Target, an HMA domain-containing protein from Bacteroidota: MKVLGMILSMLMITGLSYAQSTQEAEIKTSAECGSCKERLEGKLNYVGGIRFAELDVESKMLTVKFSPKKISLEEIRTIISELGYDADDVKANPEAVEKLPSCCKPGGMEK

Starting binder, a nanobody of 113 residues: DVQLQASGGGSVQAGGSLRLSCVASQNLSKFWLLGWYRQVPGSQRERVALIINRLLFYAGSVEGRFTISRDNAKNSIYLQMNNLKPEDSAVYYCRARSSRDYWGQGTQVTVSS

Folding the sequences together gives this model.
Amino acid sequence: MKVLGMILSMLMITGLSYAQSTQEAEIKTSAECGSCKERLEGKLNYVGGIRFAELDVESKMLTVKFSPKKISLEEIRTIISELGYDADDVKANPEAVEKLPSCCKPGGMEK
Amino acid sequence: DVQLQASGGGSVQAGGSLRLSCVASQNLSKFWLLGWYRQVPGSQRERVALIINRLLFYAGSVEGRFTISRDNAKNSIYLQMNNLKPEDSAVYYCRARSSRDYWGQGTQVTVSS
């Protein structure tokens, strides 16, 4: 009875937290190419609290699913900025932009 | 309510090394951003190195030469600076962010050729 009740409580808390505490957001970025996609997704998928991050290169929209208890949208936008991309109203860190491959810089890709 | 105390600056010849330390008055786990910035008179403060959610970020001019680290047991953030160059001369400020930004008072680094 106690052991079963404790197990059910832990499962309910764990399941409830993940299912009810996750959020999805779209973040407008300056990312323009497949190298940007690979870089952003690769970095963000290692961030604690992010369930997944997916960039649509055509729209430059990053879809992120995250746990707000672990990471805020402010933190996610800050990470993107320090990687060298705009994130909604947060401008890219200019030194990080300098380190980007040329295809990732503003106006860097031939269309 | 949060205090950051930077130390470890000084004068060194080019090619030398320094280790900067920044001690926080609270547990470092409360902050989602930790880092070092630097400022030369007449310029804006620039990012040198950051830790955000276990990701490390370095300015291109220092990558491979500087290493940021943290020691949670000592509430301390470090910047190991190797192969120093005259252009690294600046006041170095530590930063910690949670719901608010906190800055250290700065420590001067002077690299002579």

Residues are numbered sequentially along each chain, not by an antibody scheme. All complexes were modeled, and the binding outcomes were predicted from them rather than measured.

The site was largely helical, with the target's nonpolar V47, I79 and L83 lying alongside its acidic E74, E75 and E82. The binder's CDR2 supplied most of the starting contacts, through L50, I52, N53, L55, F57 and Y58. W32 in CDR1 lay against target E74, E75 and T78, while framework R47 and CDR3 R97 formed salt bridges with target E82 and E74, respectively. All replacements were in the binder, and each round started from the best design so far.

## Round 1: W32Y, L33H, L50Y, Y58W

With W32Y, L33H, L50Y and Y58W made together, binding was predicted to be far poorer. Beforehand, W32 had rested on target E74, E75 and T78, L33 had grazed T78, L50 had met E82, and the backbone of Y58 had hydrogen-bonded to K99. The variant could not be placed reliably on the target, and no single replacement could be blamed.

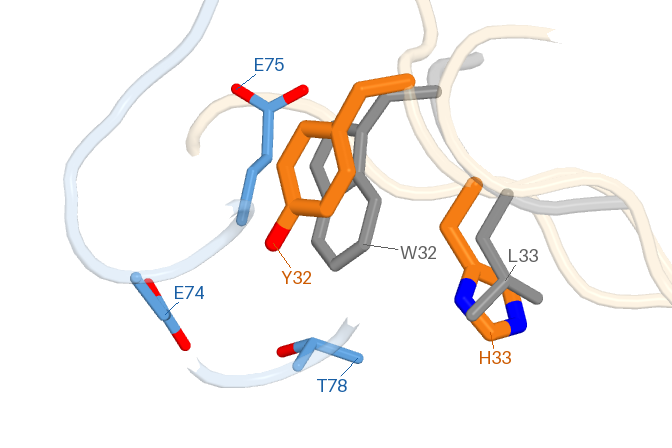
W32Y and L33H beside target E74, E75 and T78, with old side chains in gray, new ones in orange and target residues in blue. Only one of the repeated predictions is pictured each time, with dashes for its possible hydrogen bonds; the description keeps to bonds found in a majority of the models.

## Round 2: L55P

Per the model, L55P probably lowered affinity greatly. The leucine had covered target V47 and I79, and with proline no dependable binding arrangement emerged. Proline has less reach and also restricts the backbone, either of which could have disrupted this nonpolar contact.

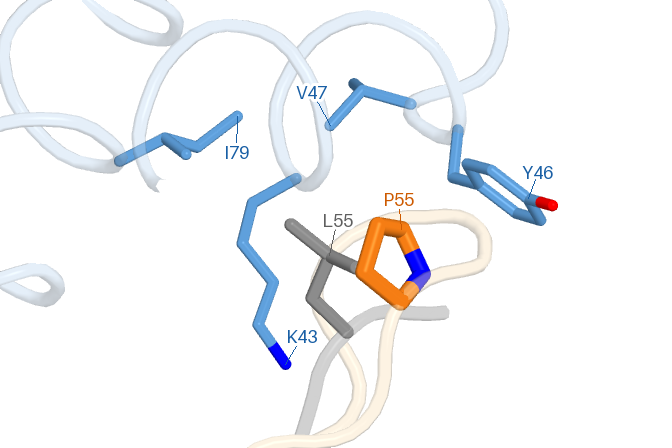
L55P beside target K43, Y46, V47 and I79.

## Round 3: L55G

There was reason to expect that L55G made binding much weaker. Glycine left no side chain to cover target V47 and I79, and the binder's position became uncertain. Loss of nonpolar burial would explain both this result and that of proline. The starting design remained the best design so far.

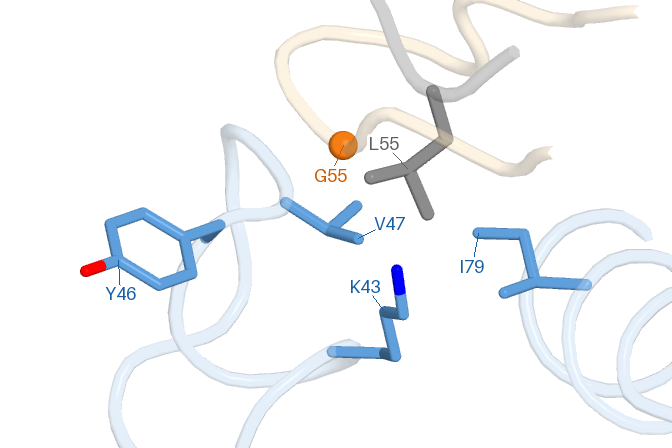
L55G beside target K43, Y46, V47 and I79.

## Round 4: N53H

The N53H mutant was classified by the model as strongly affinity-enhancing. Asparagine had touched target V47 and hydrogen-bonded to the backbone of G48. Histidine gave up that bond but kept V47, reached I71 and E75, and hydrogen-bonded to E75. Its ring probably suited this border between nonpolar and acidic residues by offering both a broader packing surface and a hydrogen-bond donor. N53H was carried forward.

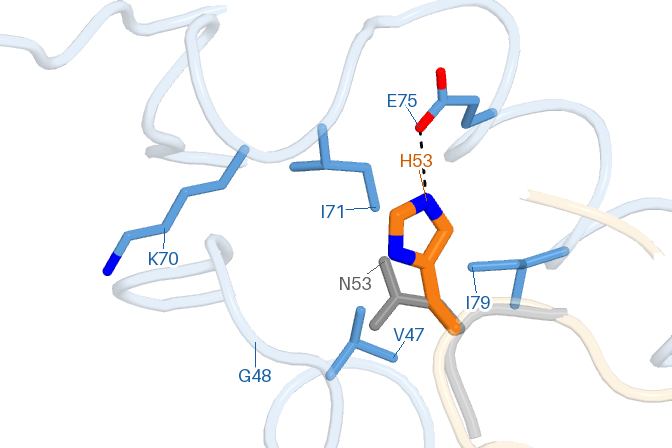
N53H among target V47, G48, I71 and E75.

## Round 5: L55I

When L55I was modeled, the stability of the complex was essentially unaffected. Leucine at this stage contacted target Y46, V47 and I79. Isoleucine kept V47 and I79 but lost Y46, while binder F57 gained contact with target I79. A nonpolar side chain of the same size appeared to serve equally well, and L55 was retained.

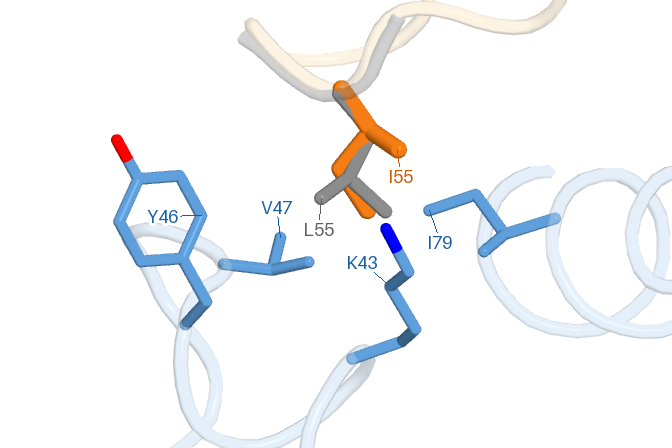
L55I beside target K43, Y46, V47 and I79.

## Round 6: F57Q

With F57Q in place, the likely result in the model was far poorer binding. The phenyl ring had lain against target E82 and L83, whereas the glutamine variant had no well-defined placement. A flexible, polar amide was presumably a poor substitute for a flat nonpolar face on this helix.

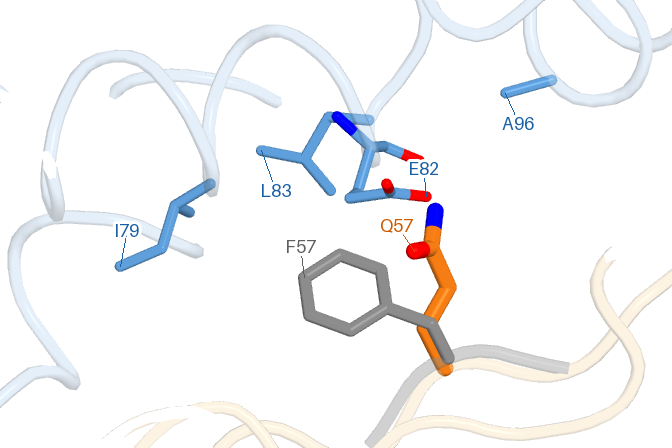
F57Q, laid onto the earlier design's pose, near target I79, E82, L83 and A96.

## Round 7: L55N

According to the model, L55N probably cut affinity sharply. Leucine's contacts with target Y46, V47 and I79 gave way to an unresolved interface. Asparagine is close to leucine in size but polar, so the contrast with isoleucine suggested that the position needed hydrophobic character as well as bulk.

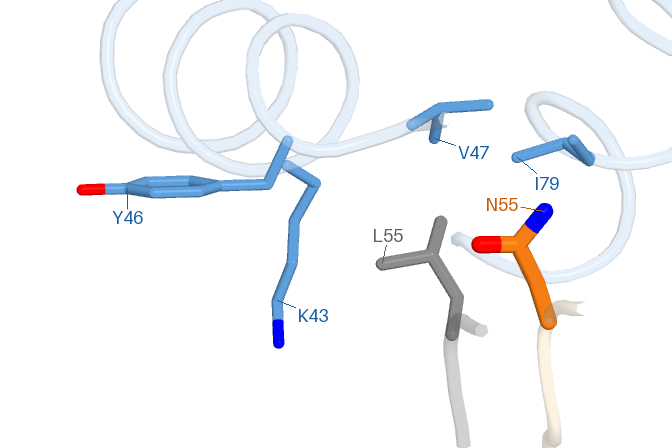
L55N beside target K43, Y46, V47 and I79.

## Round 8: L50S, R54G, F57P, Y58K

Together, L50S, R54G, F57P and Y58K were expected to make binding much weaker. L50 and F57 had both contacted target E82, with F57 also on L83. R54 had only brushed target Y46, and the backbone of Y58 had bonded to target K99. No reliable complex was obtained for the variant. Lost nonpolar surface and an altered CDR2 backbone were both plausible causes, but the replacements' effects could not be separated.

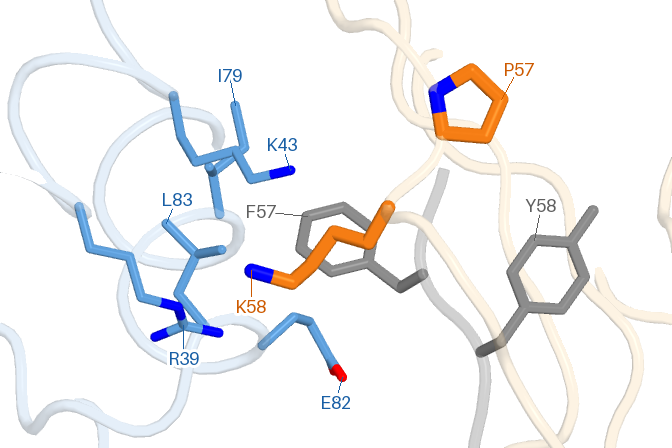
Y58K and F57P, laid onto the earlier design's pose, with target R39, K43, I79, E82 and L83.

## Round 9: W32N, H53M, L55V, F57N

The mutant carrying W32N, H53M, L55V and F57N was predicted to be strongly affinity-reducing. It lacked the tryptophan that had covered target E75 and T78, the histidine that had bonded to E75, and the phenyl ring on E82 and L83. The side chain facing target Y46, V47 and I79 was also shorter. Its placement was too uncertain to assign new contacts, and the round did not show whether valine or methionine alone would be tolerated.

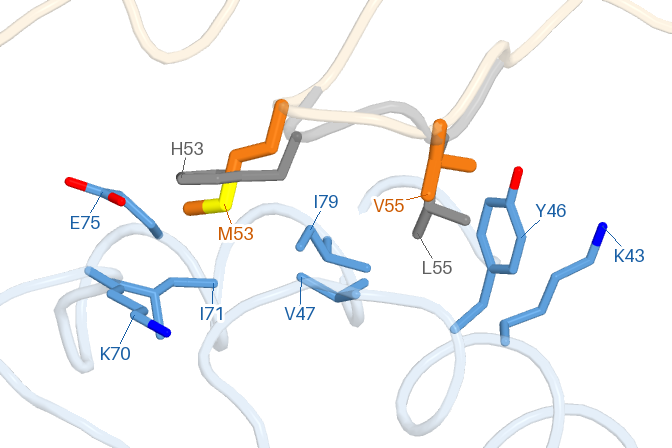
H53M and L55V, laid onto the earlier design's pose, near target Y46, V47, I71, E75 and I79.

## Round 10: R54I, A59R, S98G, R100S

When R54I, A59R, S98G and R100S were modeled together, the complex was stabilized. I54 settled against target Y46 and R59 against target E95, where their predecessors had made only glancing contact. Binder positions 98 and 100 had no persistent contact before or after. H53 lost its packing against target E75 but kept the hydrogen bond.

The fuller CDR2 contacts, including a positive side chain beside acidic E95, may have supplied the gain, although no replacement was isolated. All four were carried forward into the new best design so far.

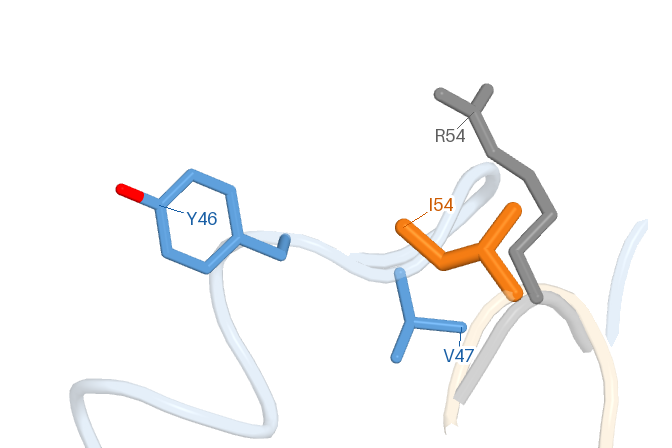
R54I beside target Y46 and V47.

## Round 11: H53N, I54N, R59A, R97K

With H53N, I54N, R59A and R97K introduced, binding was predicted to be poorer. N53 hydrogen-bonded to target E75 and the G48 backbone but no longer reached I71. N54 exchanged packing against target Y46 for a bond to its backbone, A59 scarcely reached target E95, and K97 preserved the salt bridge with target E74.

Elsewhere, target E82 lost its contact with binder I52 and its backbone hydrogen bond from binder R47. The new hydrogen bonds apparently did not make up for the combined losses.

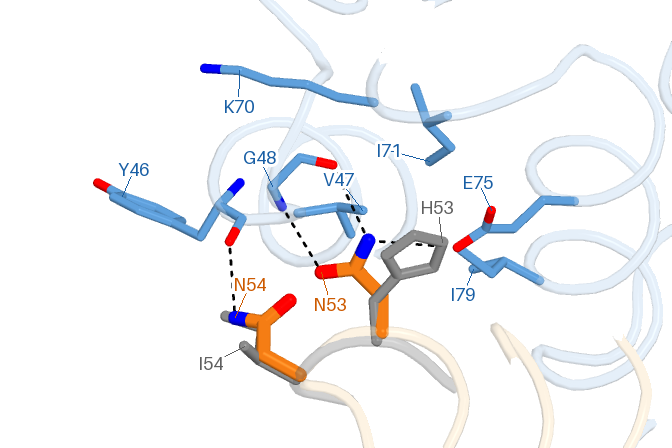
H53N and I54N near target Y46, V47, G48, I71 and E75.

## Round 12: Y58F

Per the model, Y58F probably did not alter affinity. Both residues hydrogen-bonded to target K99 through their own backbone, consistent with the tyrosine hydroxyl being dispensable. Y58 was retained.

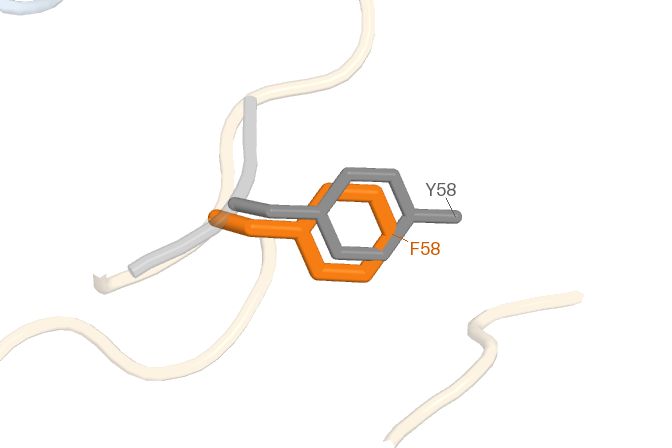
Y58F, with no target residue close enough to be drawn.

## Round 13: K30S, H53N, R59A, R97K

There was reason to expect that K30S, H53N, R59A and R97K together made binding weaker. Binder position 30 made no lasting contact in either form, and K97 maintained the salt bridge with target E74. N53 kept target V47 and bonded to the G48 backbone but lost I71 and E75. A59 hardly met target E95, and binder I52 lost contact with target E82.

Because I54 was kept this time, the decline did not require its replacement. The contacts pointed toward the reversions at 53 and 59, without excluding an effect of the other two changes.

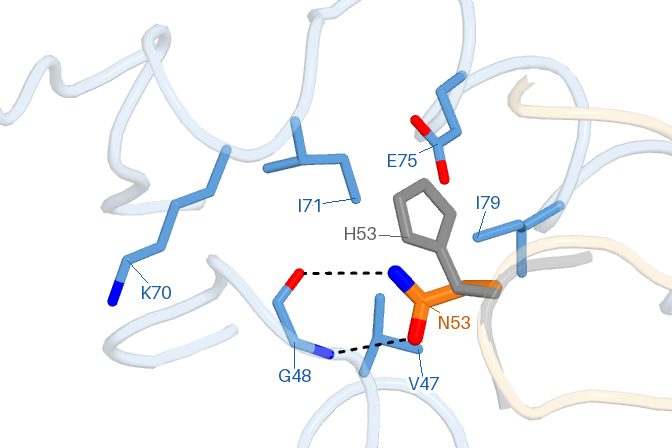
H53N among target V47, G48, I71 and E75.

## Round 14: I52D

The I52D mutant was classed computationally as strongly affinity-reducing. Isoleucine had sat against target I79 and E82, and the aspartate variant found no convincing fit. In the original arrangement, its carboxylate would probably have been partly buried beside nonpolar I79 and repelled by E82.

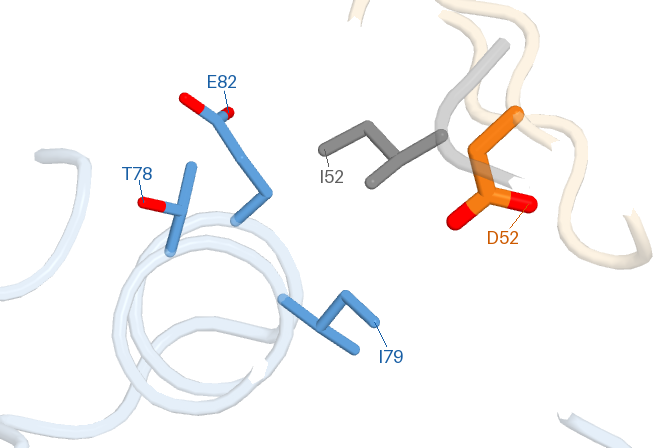
I52D, laid onto the earlier design's pose, beside target T78, I79 and E82.

## Round 15: Y58Q

When Y58Q was modeled, the complex was greatly destabilized, and the binder could not be positioned with confidence. The contacts did not explain this, since glutamine could in principle make the same backbone bond to target K99. Given that phenylalanine was tolerated, the aromatic ring may have supported the binder's own local structure.

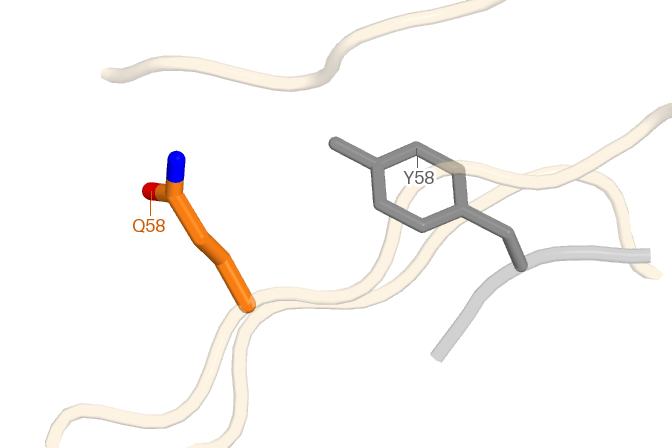
Y58Q, laid onto the earlier design's pose, with no target residue close enough to be drawn.

## Round 16: I54T

With I54T made, predicted binding was comparable. Isoleucine had rested on target Y46, whereas threonine only skimmed Y46 and V47. Close packing there thus seemed to matter little, which argued against crediting it with the gain in round 10. I54 was retained.

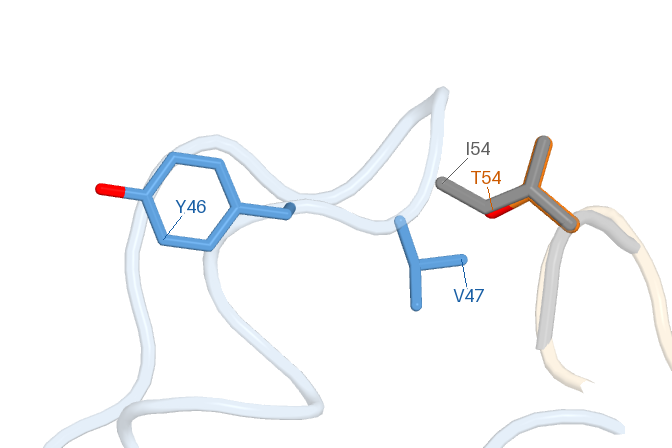
I54T beside target Y46 and V47.

## Round 17: F57H

Per the model, F57H probably lowered affinity by a large margin. Phenylalanine had contacted target E82 and L83, but no trustworthy arrangement was found with histidine. Taken with F57Q, this suggested that the position needed a hydrophobic side chain, and that a smaller, more polar aromatic ring was insufficient.

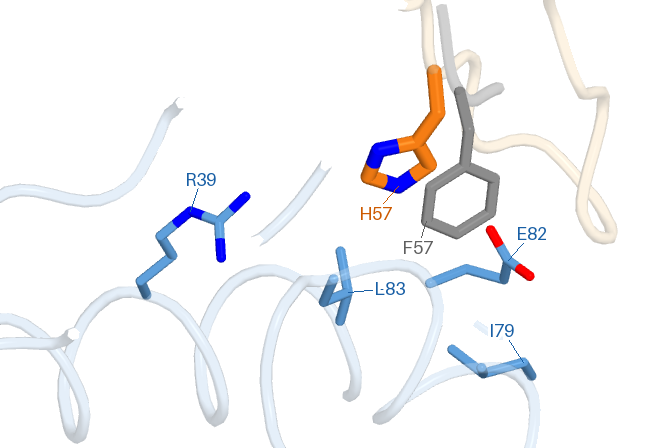
F57H near target R39, I79, E82 and L83.

## Final design and the target's preferences

The best design overall came from round 10 and carried N53H, R54I, A59R, S98G and R100S. It was predicted to bind far better than the starting design, with a confidently modeled interface.

Final sequence: DVQLQASGGGSVQAGGSLRLSCVASQNLSKFWLLGWYRQVPGSQRERVALIIHILLFYRGSVEGRFTISRDNAKNSIYLQMNNLKPEDSAVYYCRARGSSDYWGQGTQVTVSS

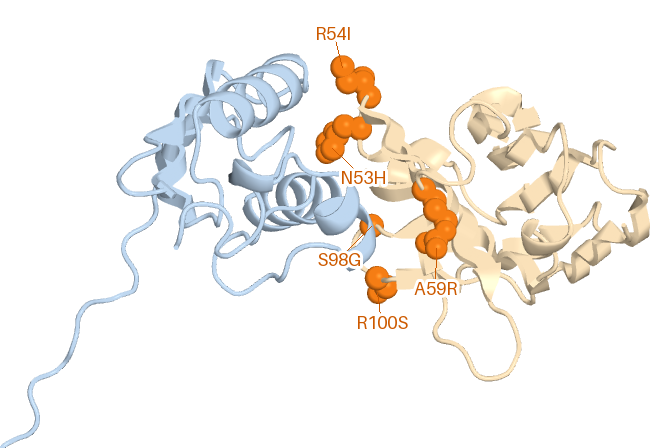
The whole final complex, with the target in pale blue, the binder in pale orange and the side chains that differ from the start as orange spheres.

The predictions favored a hydrophobic CDR2 core over target V47, I79 and L83 and against E82: isoleucine at binder position 52, leucine or isoleucine at 55, and phenylalanine at 57. Beside this core they preferred histidine at 53, which reached target I71 and bonded to E75, and was the only replacement that improved predicted binding on its own. Binder position 58 accepted tyrosine or phenylalanine, and 54 accepted isoleucine or threonine.

Around the core, the favored design kept W32 on target E74, E75 and T78, and L50 on target E82. It also complemented the target's charges, with binder R47 bridging to E82 and E95, binder R97 to E74, and binder E63 to K99. Target E95 further contacted binder R59 and the backbone of G60. None of these outer binder positions was tested alone.

The predictions argued against a negative charge at binder position 52, proline, glycine or asparagine at 55, polar side chains at 57, and loss of the aromatic ring at 58.